The target was a three-helix bundle dimerization domain-containing protein from Rhodococcus: MTDNVPITARVPRRPPGEDEMLQIELVVARLVACFPAVASTDIDIAVRTAEKRFADAKIRAFVPLLIERAARRDLGDGFHAPRTERA

The starting nanobody, numbered sequentially along the chain, was: QVQLVESGGGLVQAGGTLKLSCAASGSGFIIVAMAWYRQAPGKQRELVASIFITGRIRYADSVKGRFTISKDNAENTLYLRMNSLKPEDTAVYYCKASVLLDGGLYEYWGQGTQVTVSS

Co-folded model of the target and the binder:
Amino acid sequence: MTDNVPITARVPRRPPGEDEMLQIELVVARLVACFPAVASTDIDIAVRTAEKRFADAKIRAFVPLLIERAARRDLGDGFHAPRTERA
Amino acid sequence: QVQLVESGGGLVQAGGTLKLSCAASGSGFIIVAMAWYRQAPGKQRELVASIFITGRIRYADSVKGRFTISKDNAENTLYLRMNSLKPEDTAVYYCKASVLLDGGLYEYWGQGTQVTVSS
Repeated sequence: MTDNVPITARVPRRPPGEDEMLQIELVVARLVACFPAVASTDIDIAVRTAEKRFADAKIRAFVPLLIERAARRDLGDGFHAPRTERA
Repeated sequence: QVQLVESGGGLVQAGGTLKLSCAASGSGFIIVAMAWYRQAPGKQRELVASIFITGRIRYADSVKGRFTISKDNAENTLYLRMNSLKPEDTAVYYCKASVLLDGGLYEYWGQGTQVTVSS
């Protein structure tokens, strides 16, 4: 059996309320798709650097969006190293 | 299109060990997560373990400390090493992949591999 199930028919993998971690995993996947010439380890570094930058944010709903924007900027700048000093 | 093929199931005595494999094949996709599910006869399919694109891992409470999930990214192959097997682990084990394909998120399932743990 090799059936494919479209996303609209998928079975949830986690309880409601675990959205931030899944959203961050989706950010990584989207960045891999958008930056195919960038090594996946560099994408992971950019995302982890952005995660640290927003680790203490009090309002968490926007954190995945902010991570994605920060990581995209760093990856789009080419040779700018990800930064962790903003903690 | 993504295909998943499981292998490594079989009959084993309680306390034994098995290693399941799941090979993912196809093109044009990015794996967001892969997971093992299991389904015993007459029961609902349940999550056993998952691993995400970042390498983050989750286990069901019933298998923590006994099962180890891992992934070979070069081969796109998911593994599940099952130690200290119990009769309650008897089930068909399914590989699932959540993938980004053509801008959409899709879930694919393998055919399953039978694991039978005898007393």

All structures and binding outcomes here were predicted by computer, not measured.

## Step 1: I30V/T54H/Y108F

The binder's I30, in CDR1, lay against target A29, V32 and A33. T54, in CDR2, hydrogen-bonded to target E25 and touched V28, while Y108, in CDR3, met target N4. With all three mutations introduced, predicted binding weakened sharply, and the model could not place the binder reliably. Histidine may have fitted poorly where threonine bonded to E25, but no single mutation could be blamed.

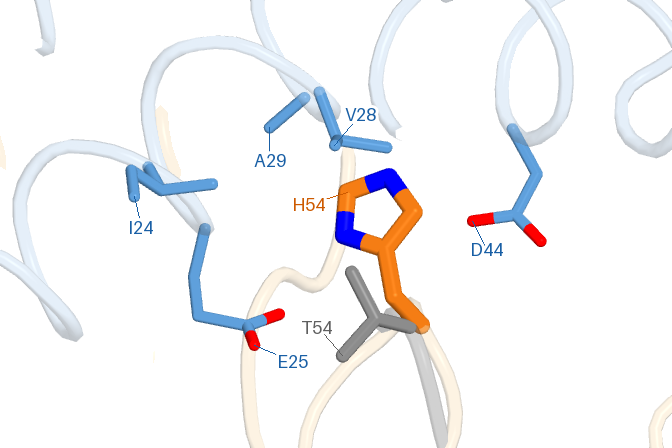
T54H overlaid on the earlier pose near target E25, V28 and D44, with the old side chain gray, the new one orange and target residues blue. Here and below, any dashes link polar atoms that lie close in one sampled model; the discussion ignores those that don't recur across predictions.

## Step 2: I53S/S98L/L100V

I53, in CDR2, covered target E25, V28 and A29. In CDR3, S98 had no lasting contact and L100 rested on target A29 and R30. If I had to sum up the prediction, it would be "much worse". No dependable pose emerged, perhaps because two hydrophobic contact residues shrank at once.

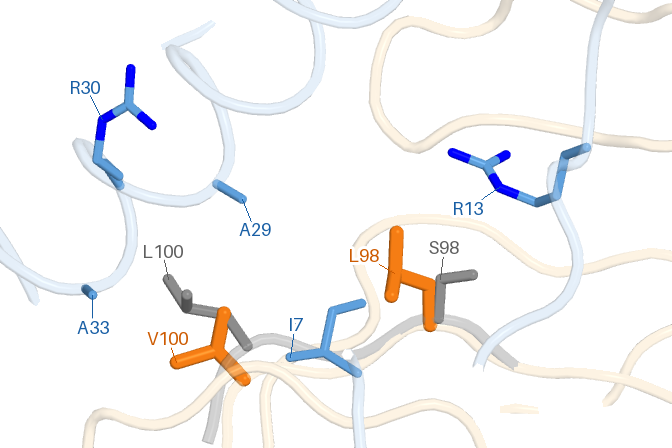
L100V and S98L overlaid on the earlier pose near target R13, A29 and R30.

## Step 3: R58P/L100I/Y108N

R58, in CDR2, leaned on target M21, while L100 met target A29 and R30, and Y108 met N4. Grafting these mutations onto the parent sequence greatly loosened its predicted grip and left the pose uncertain. Proline lacks a backbone NH and may have distorted the strand, though it was not tested separately.

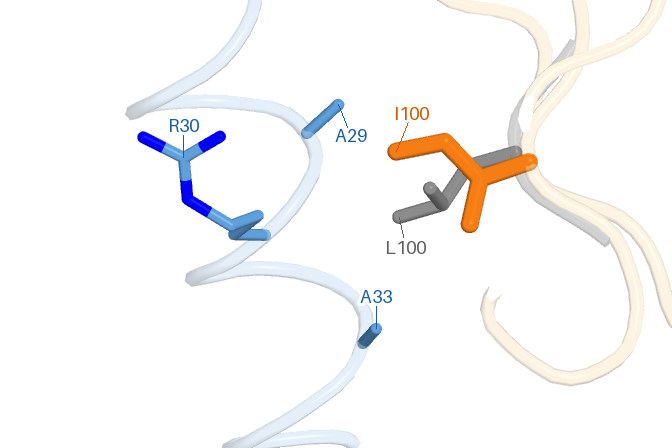
L100I overlaid on the earlier pose beside target A29, R30 and A33.

## Step 4: I30M

I30 sat on the hydrophobic patch of target A29, V32 and A33. According to the model, I30M decreased binding substantially. No trustworthy complex remained to explain why, but flexible methionine may have supported CDR1 less well than branched isoleucine.

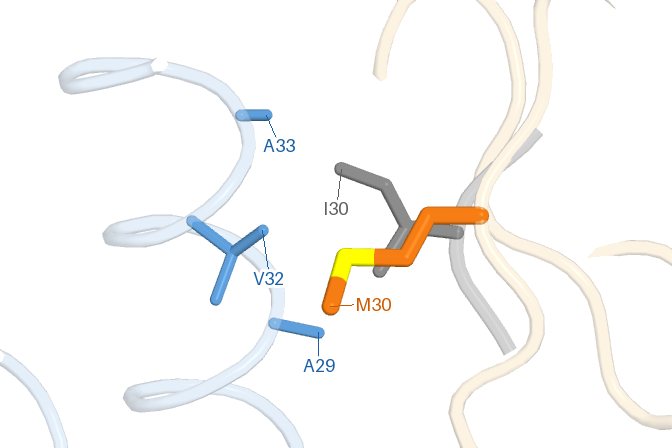
I30M overlaid on the earlier pose beside target A29, V32 and A33.

## Step 5: K96R

K96, at the base of CDR3, made no consistent contact with the target. For the modelled complex, K96R was an affinity-enhancing change, and the variant became the parent sequence.

R96 made no consistent contact either, but the pose shifted. Binder L100 gained target L26 and L105 gained target L22, while I30 lost target V32 and Y108 lost N4. Binder R56 also came near the like-charged target R48. The benefit was probably indirect, perhaps from seating CDR3's leucines against those on the target helix.

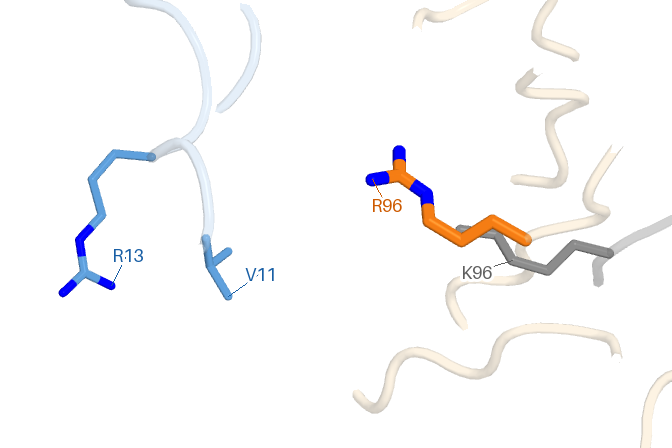
K96R with target V11 and R13.

## Step 6: R58N/L100T/L105V

R58 touched target M21, L100 spanned target L26, A29 and R30, and L105 covered target L22 and L26. In this variant, the predicted interaction was severely weakened, with no reliable pose. Shorter residues at 100 and 105 may have fallen short of the target's leucines, though their effect could not be separated from that of R58N.

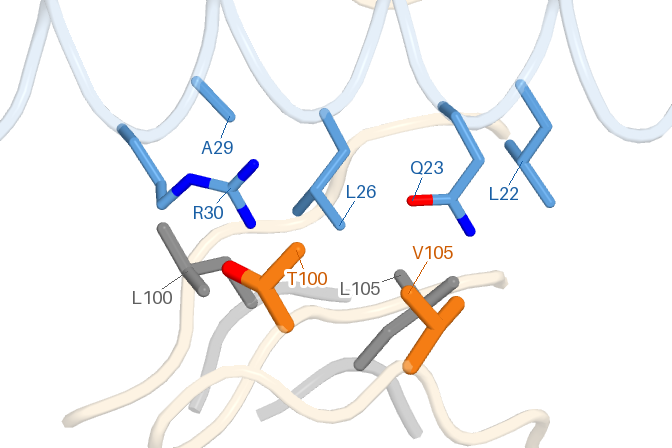
L105V and L100T overlaid on the earlier pose near target L22, L26 and R30.

## Step 7: L100M

L100 bridged target L26, A29 and R30. When methionine was introduced, computed binding weakened. M100 kept A29 and R30 but lost L26, which suggested that reaching this leucine mattered more than simply being hydrophobic.

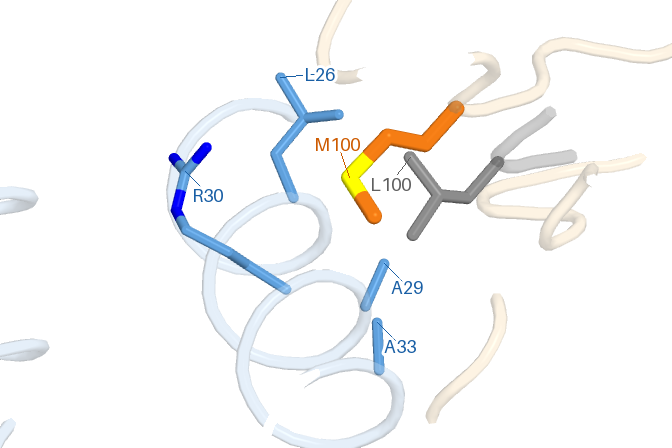
L100M with target L26, A29 and R30.

## Step 8: R58N

R58 lay along target M21. In a word, the prediction for R58N was "worse". N58 found no stable partner, and as the pose moved, binder L100 lost target L26 and L105 lost target L22. Both contacts had arrived with K96R, so losing them probably contributed.

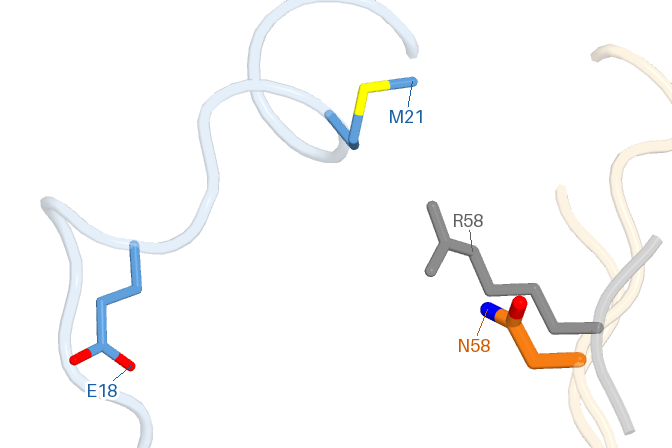
R58N with target E18 and M21.

## Step 9: A33I/R56L/L105W

A33, in CDR1, only grazed target L22. R56, in CDR2, formed salt bridges with target E25 and E51 close to R48, and L105 covered target L22 and L26. Putting these mutations into the parent sequence loosened its modelled grip drastically, and the placement became unreliable. Lost salt bridges, or crowding around L22 by two larger side chains, could have been responsible.

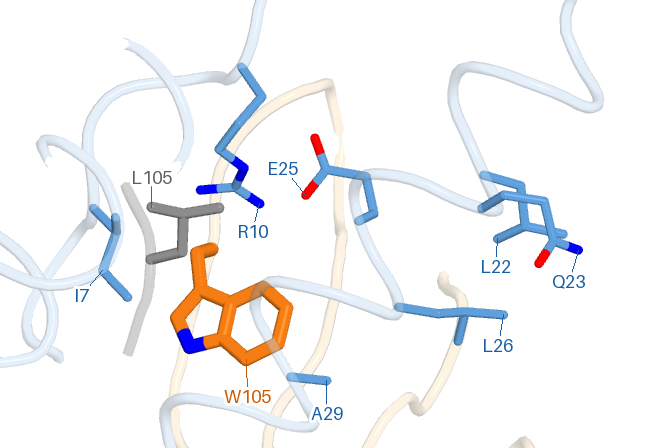
L105W with target L22, Q23 and L26.

## Step 10: V32I

The binder's V32, in CDR1, sat against target E25 and L26. According to the model, V32I greatly decreased binding and gave no credible pose. The contacts did not explain so large an effect from one added methylene, although this particular arrangement may have had little room for it.

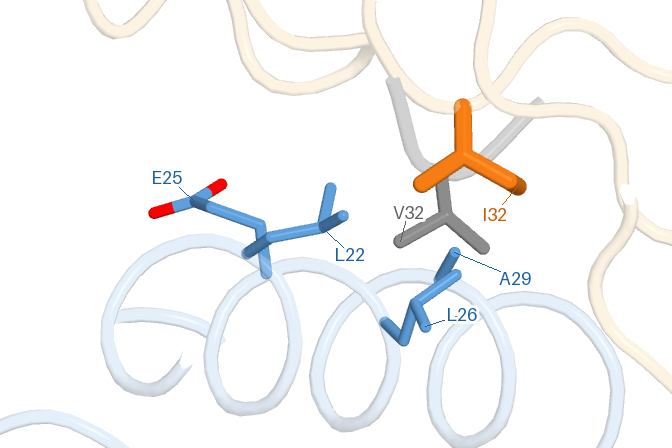
V32I with target L22, E25 and L26.

## Step 11: V32I/I53L/R58N

Binder V32 touched target E25 and L26, I53 covered target E25, V28 and A29, and R58 met target M21. In the predicted complex, this combination was affinity-enhancing, and it became the parent sequence, with K96R retained.

The pose shifted again. I32 added target L22 to its contacts, L53 kept A29 and made a backbone hydrogen bond to E25, and N58 hydrogen-bonded to target E18. Binder F52 also reached E18, and framework residues R45 and L47 met target P12 and P15, respectively. L100 gave up target A29 and R30.

V32I and R58N had each hurt the prediction alone, so their value depended on context. The new pose may have given I32 room and N58 a partner. I53L was never tried alone and could not be given the credit.

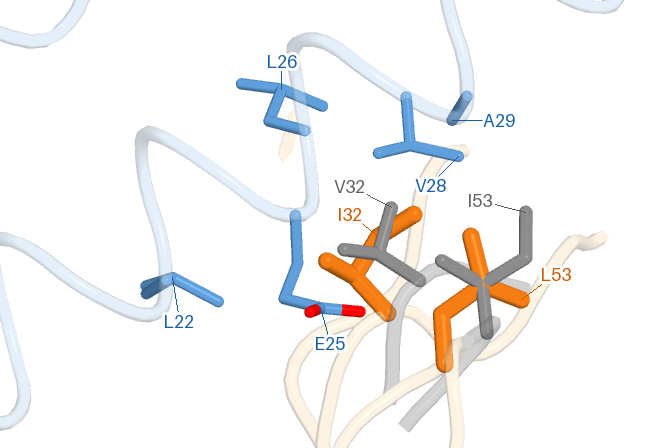
V32I and I53L with target L22, E25, L26 and A29.

## Step 12: I32E

I32 nestled against target L22, E25 and L26. In the I32E variant, the computed interaction was much weaker, and no convincing pose was found. Glutamate would probably have put a negative charge against two leucines and beside the acidic E25.

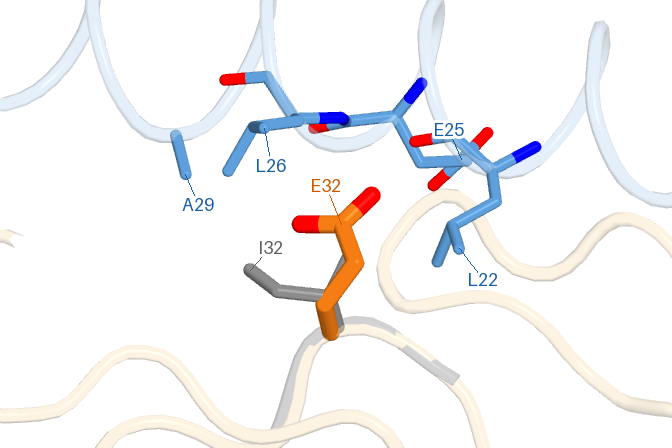
I32E overlaid on the earlier pose near target L22, E25 and L26.

## Step 13: F52W/R56D/L105W

F52, in CDR2, contacted target E18, M21, L22 and E25. R56 paired with target E25 and E51 and lay against M21 and R48, while L105 covered target L22 and L26. Once these mutations were introduced, predicted binding fell steeply and the pose was uncertain. Aspartate may have repelled the glutamates that arginine had attracted, and either tryptophan could have been too bulky.

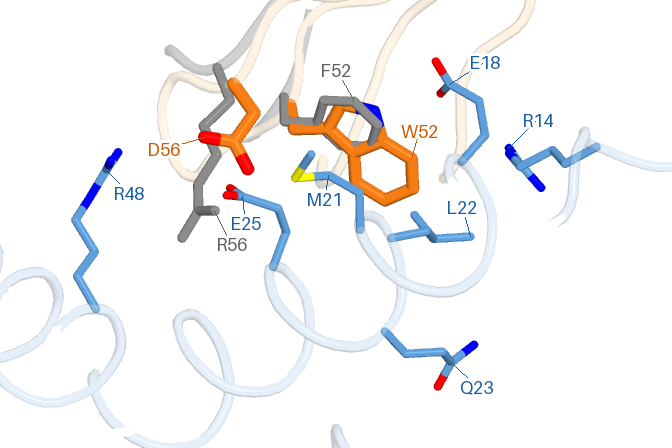
F52W and R56D overlaid on the earlier pose near target M21, E25 and R48.

## Step 14: L100M

In the current parent sequence, L100 touched only target L26. My one-word summary of this prediction would be "neutral", and leucine stayed. M100 held L26 and added A29. The same mutation had lost L26 in step 7, which supported the idea that this contact was the important one.

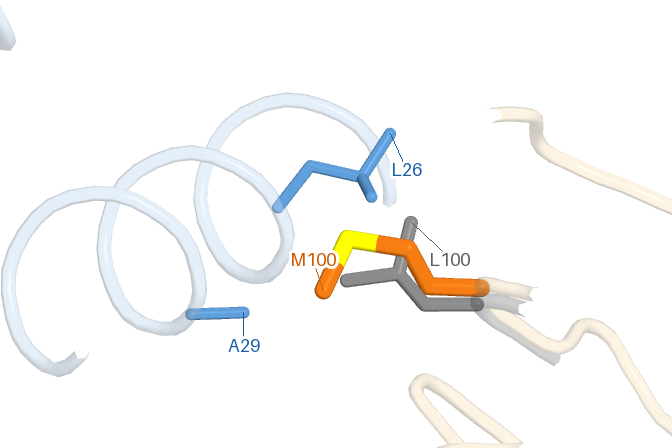
L100M with target L26 and A29.

## Step 15: A33S

A33 was only just within reach of target L22. Grafting A33S onto the parent sequence left its predicted grip about the same, and it was not carried forward. Serine likewise only brushed L22, so its hydroxyl apparently added little.

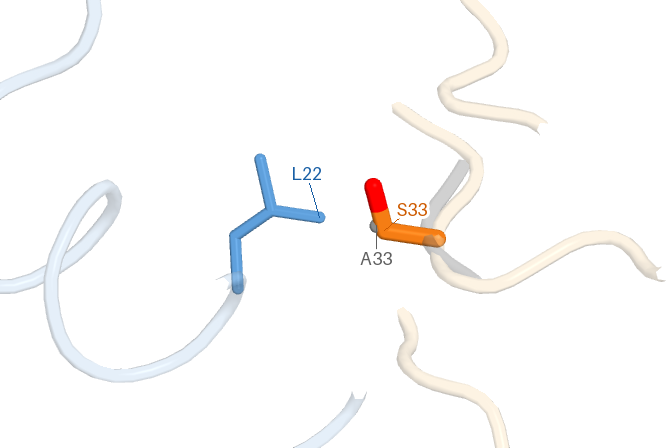
A33S with target L22.

## Step 16: T54Y/R56L/R96W

T54 hydrogen-bonded to target E25 and touched V28 and D44. R56 made its salt bridges to target E25 and E51, and R96 sat near the like-charged target R14. The model indicated that these mutations decreased binding heavily, leaving no dependable pose. Any relief of repulsion near target R14 and R48 was probably outweighed by disrupted bonding around E25 or by the two large rings.

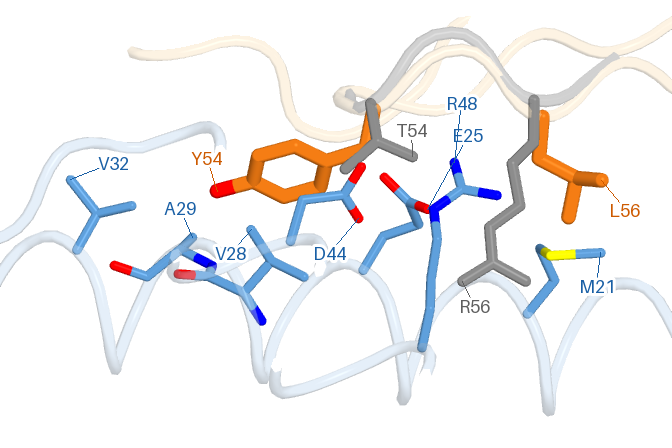
T54Y and R56L overlaid on the earlier pose near target E25, D44 and R48.

## Step 17: F52L

F52 spread across target E18, M21, L22 and E25. For the modelled complex, F52L was a strongly affinity-reducing change, and the binder could not be placed with confidence. Leucine was still hydrophobic, but probably lacked the broad, flat face needed to cover those four residues.

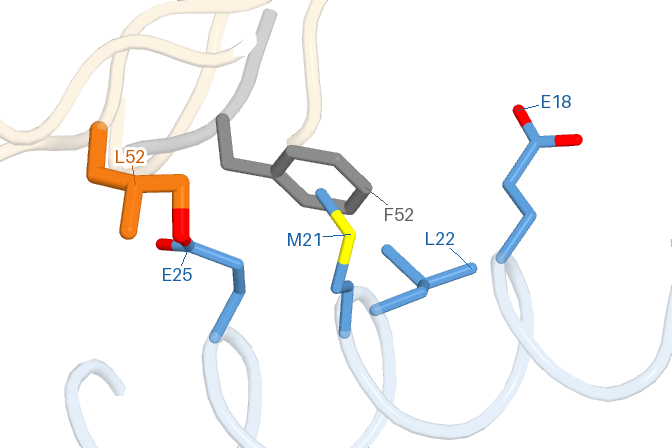
F52L with target E18, M21, L22 and E25.

## What the predictions favored

The best design overall came from step 11 and carried V32I/I53L/R58N/K96R: QVQLVESGGGLVQAGGTLKLSCAASGSGFIIIAMAWYRQAPGKQRELVASIFLTGRINYADSVKGRFTISKDNAENTLYLRMNSLKPEDTAVYYCRASVLLDGGLYEYWGQGTQVTVSS

Its predicted binding was far better than that of the starting nanobody, though confidence in the interface was only moderate.

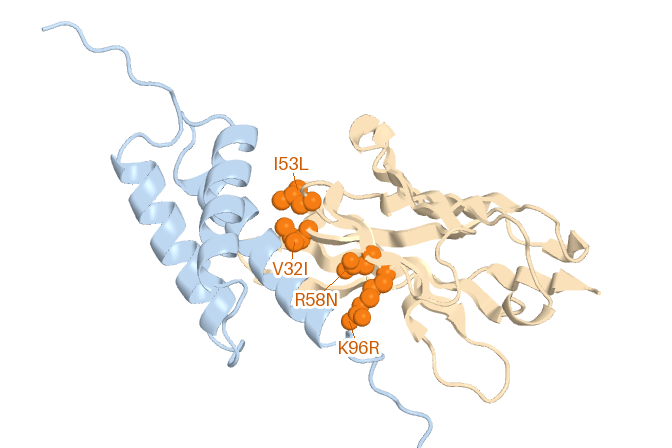
The final complex, with the target pale blue, the binder pale orange and side chains that differ from the start as orange spheres.

The predictions favored hydrophobic cover for L22 and L26 on the target helix, supplied by binder I32, L100 and L105, with phenylalanine at 52 spanning target E18 to E25. Methionine was tolerated at 100 when it still reached L26, and either alanine or serine served at 33.

The target's acidic residues were matched by polar partners. E25 took hydrogen bonds from binder T54 and the L53 backbone, plus a salt bridge from R56, which also paired with target E51. Target E18 bonded to binder S50 and N58. On the neighboring target loop, R14 paired with binder S98 and E107, while P12 and P15 rested against the framework. Arginine was preferred over lysine at 96, apparently for its effect on the pose.

The clearest things to avoid were glutamate at 32, leucine at 52 and, in the starting pose, methionine at 30. Bulky rings at 54 or 105 and replacements for R56 also fared badly in the predictions, but were only tried in combinations. I32 and N58 were favored only together with each other and L53, so I would treat those three as a set.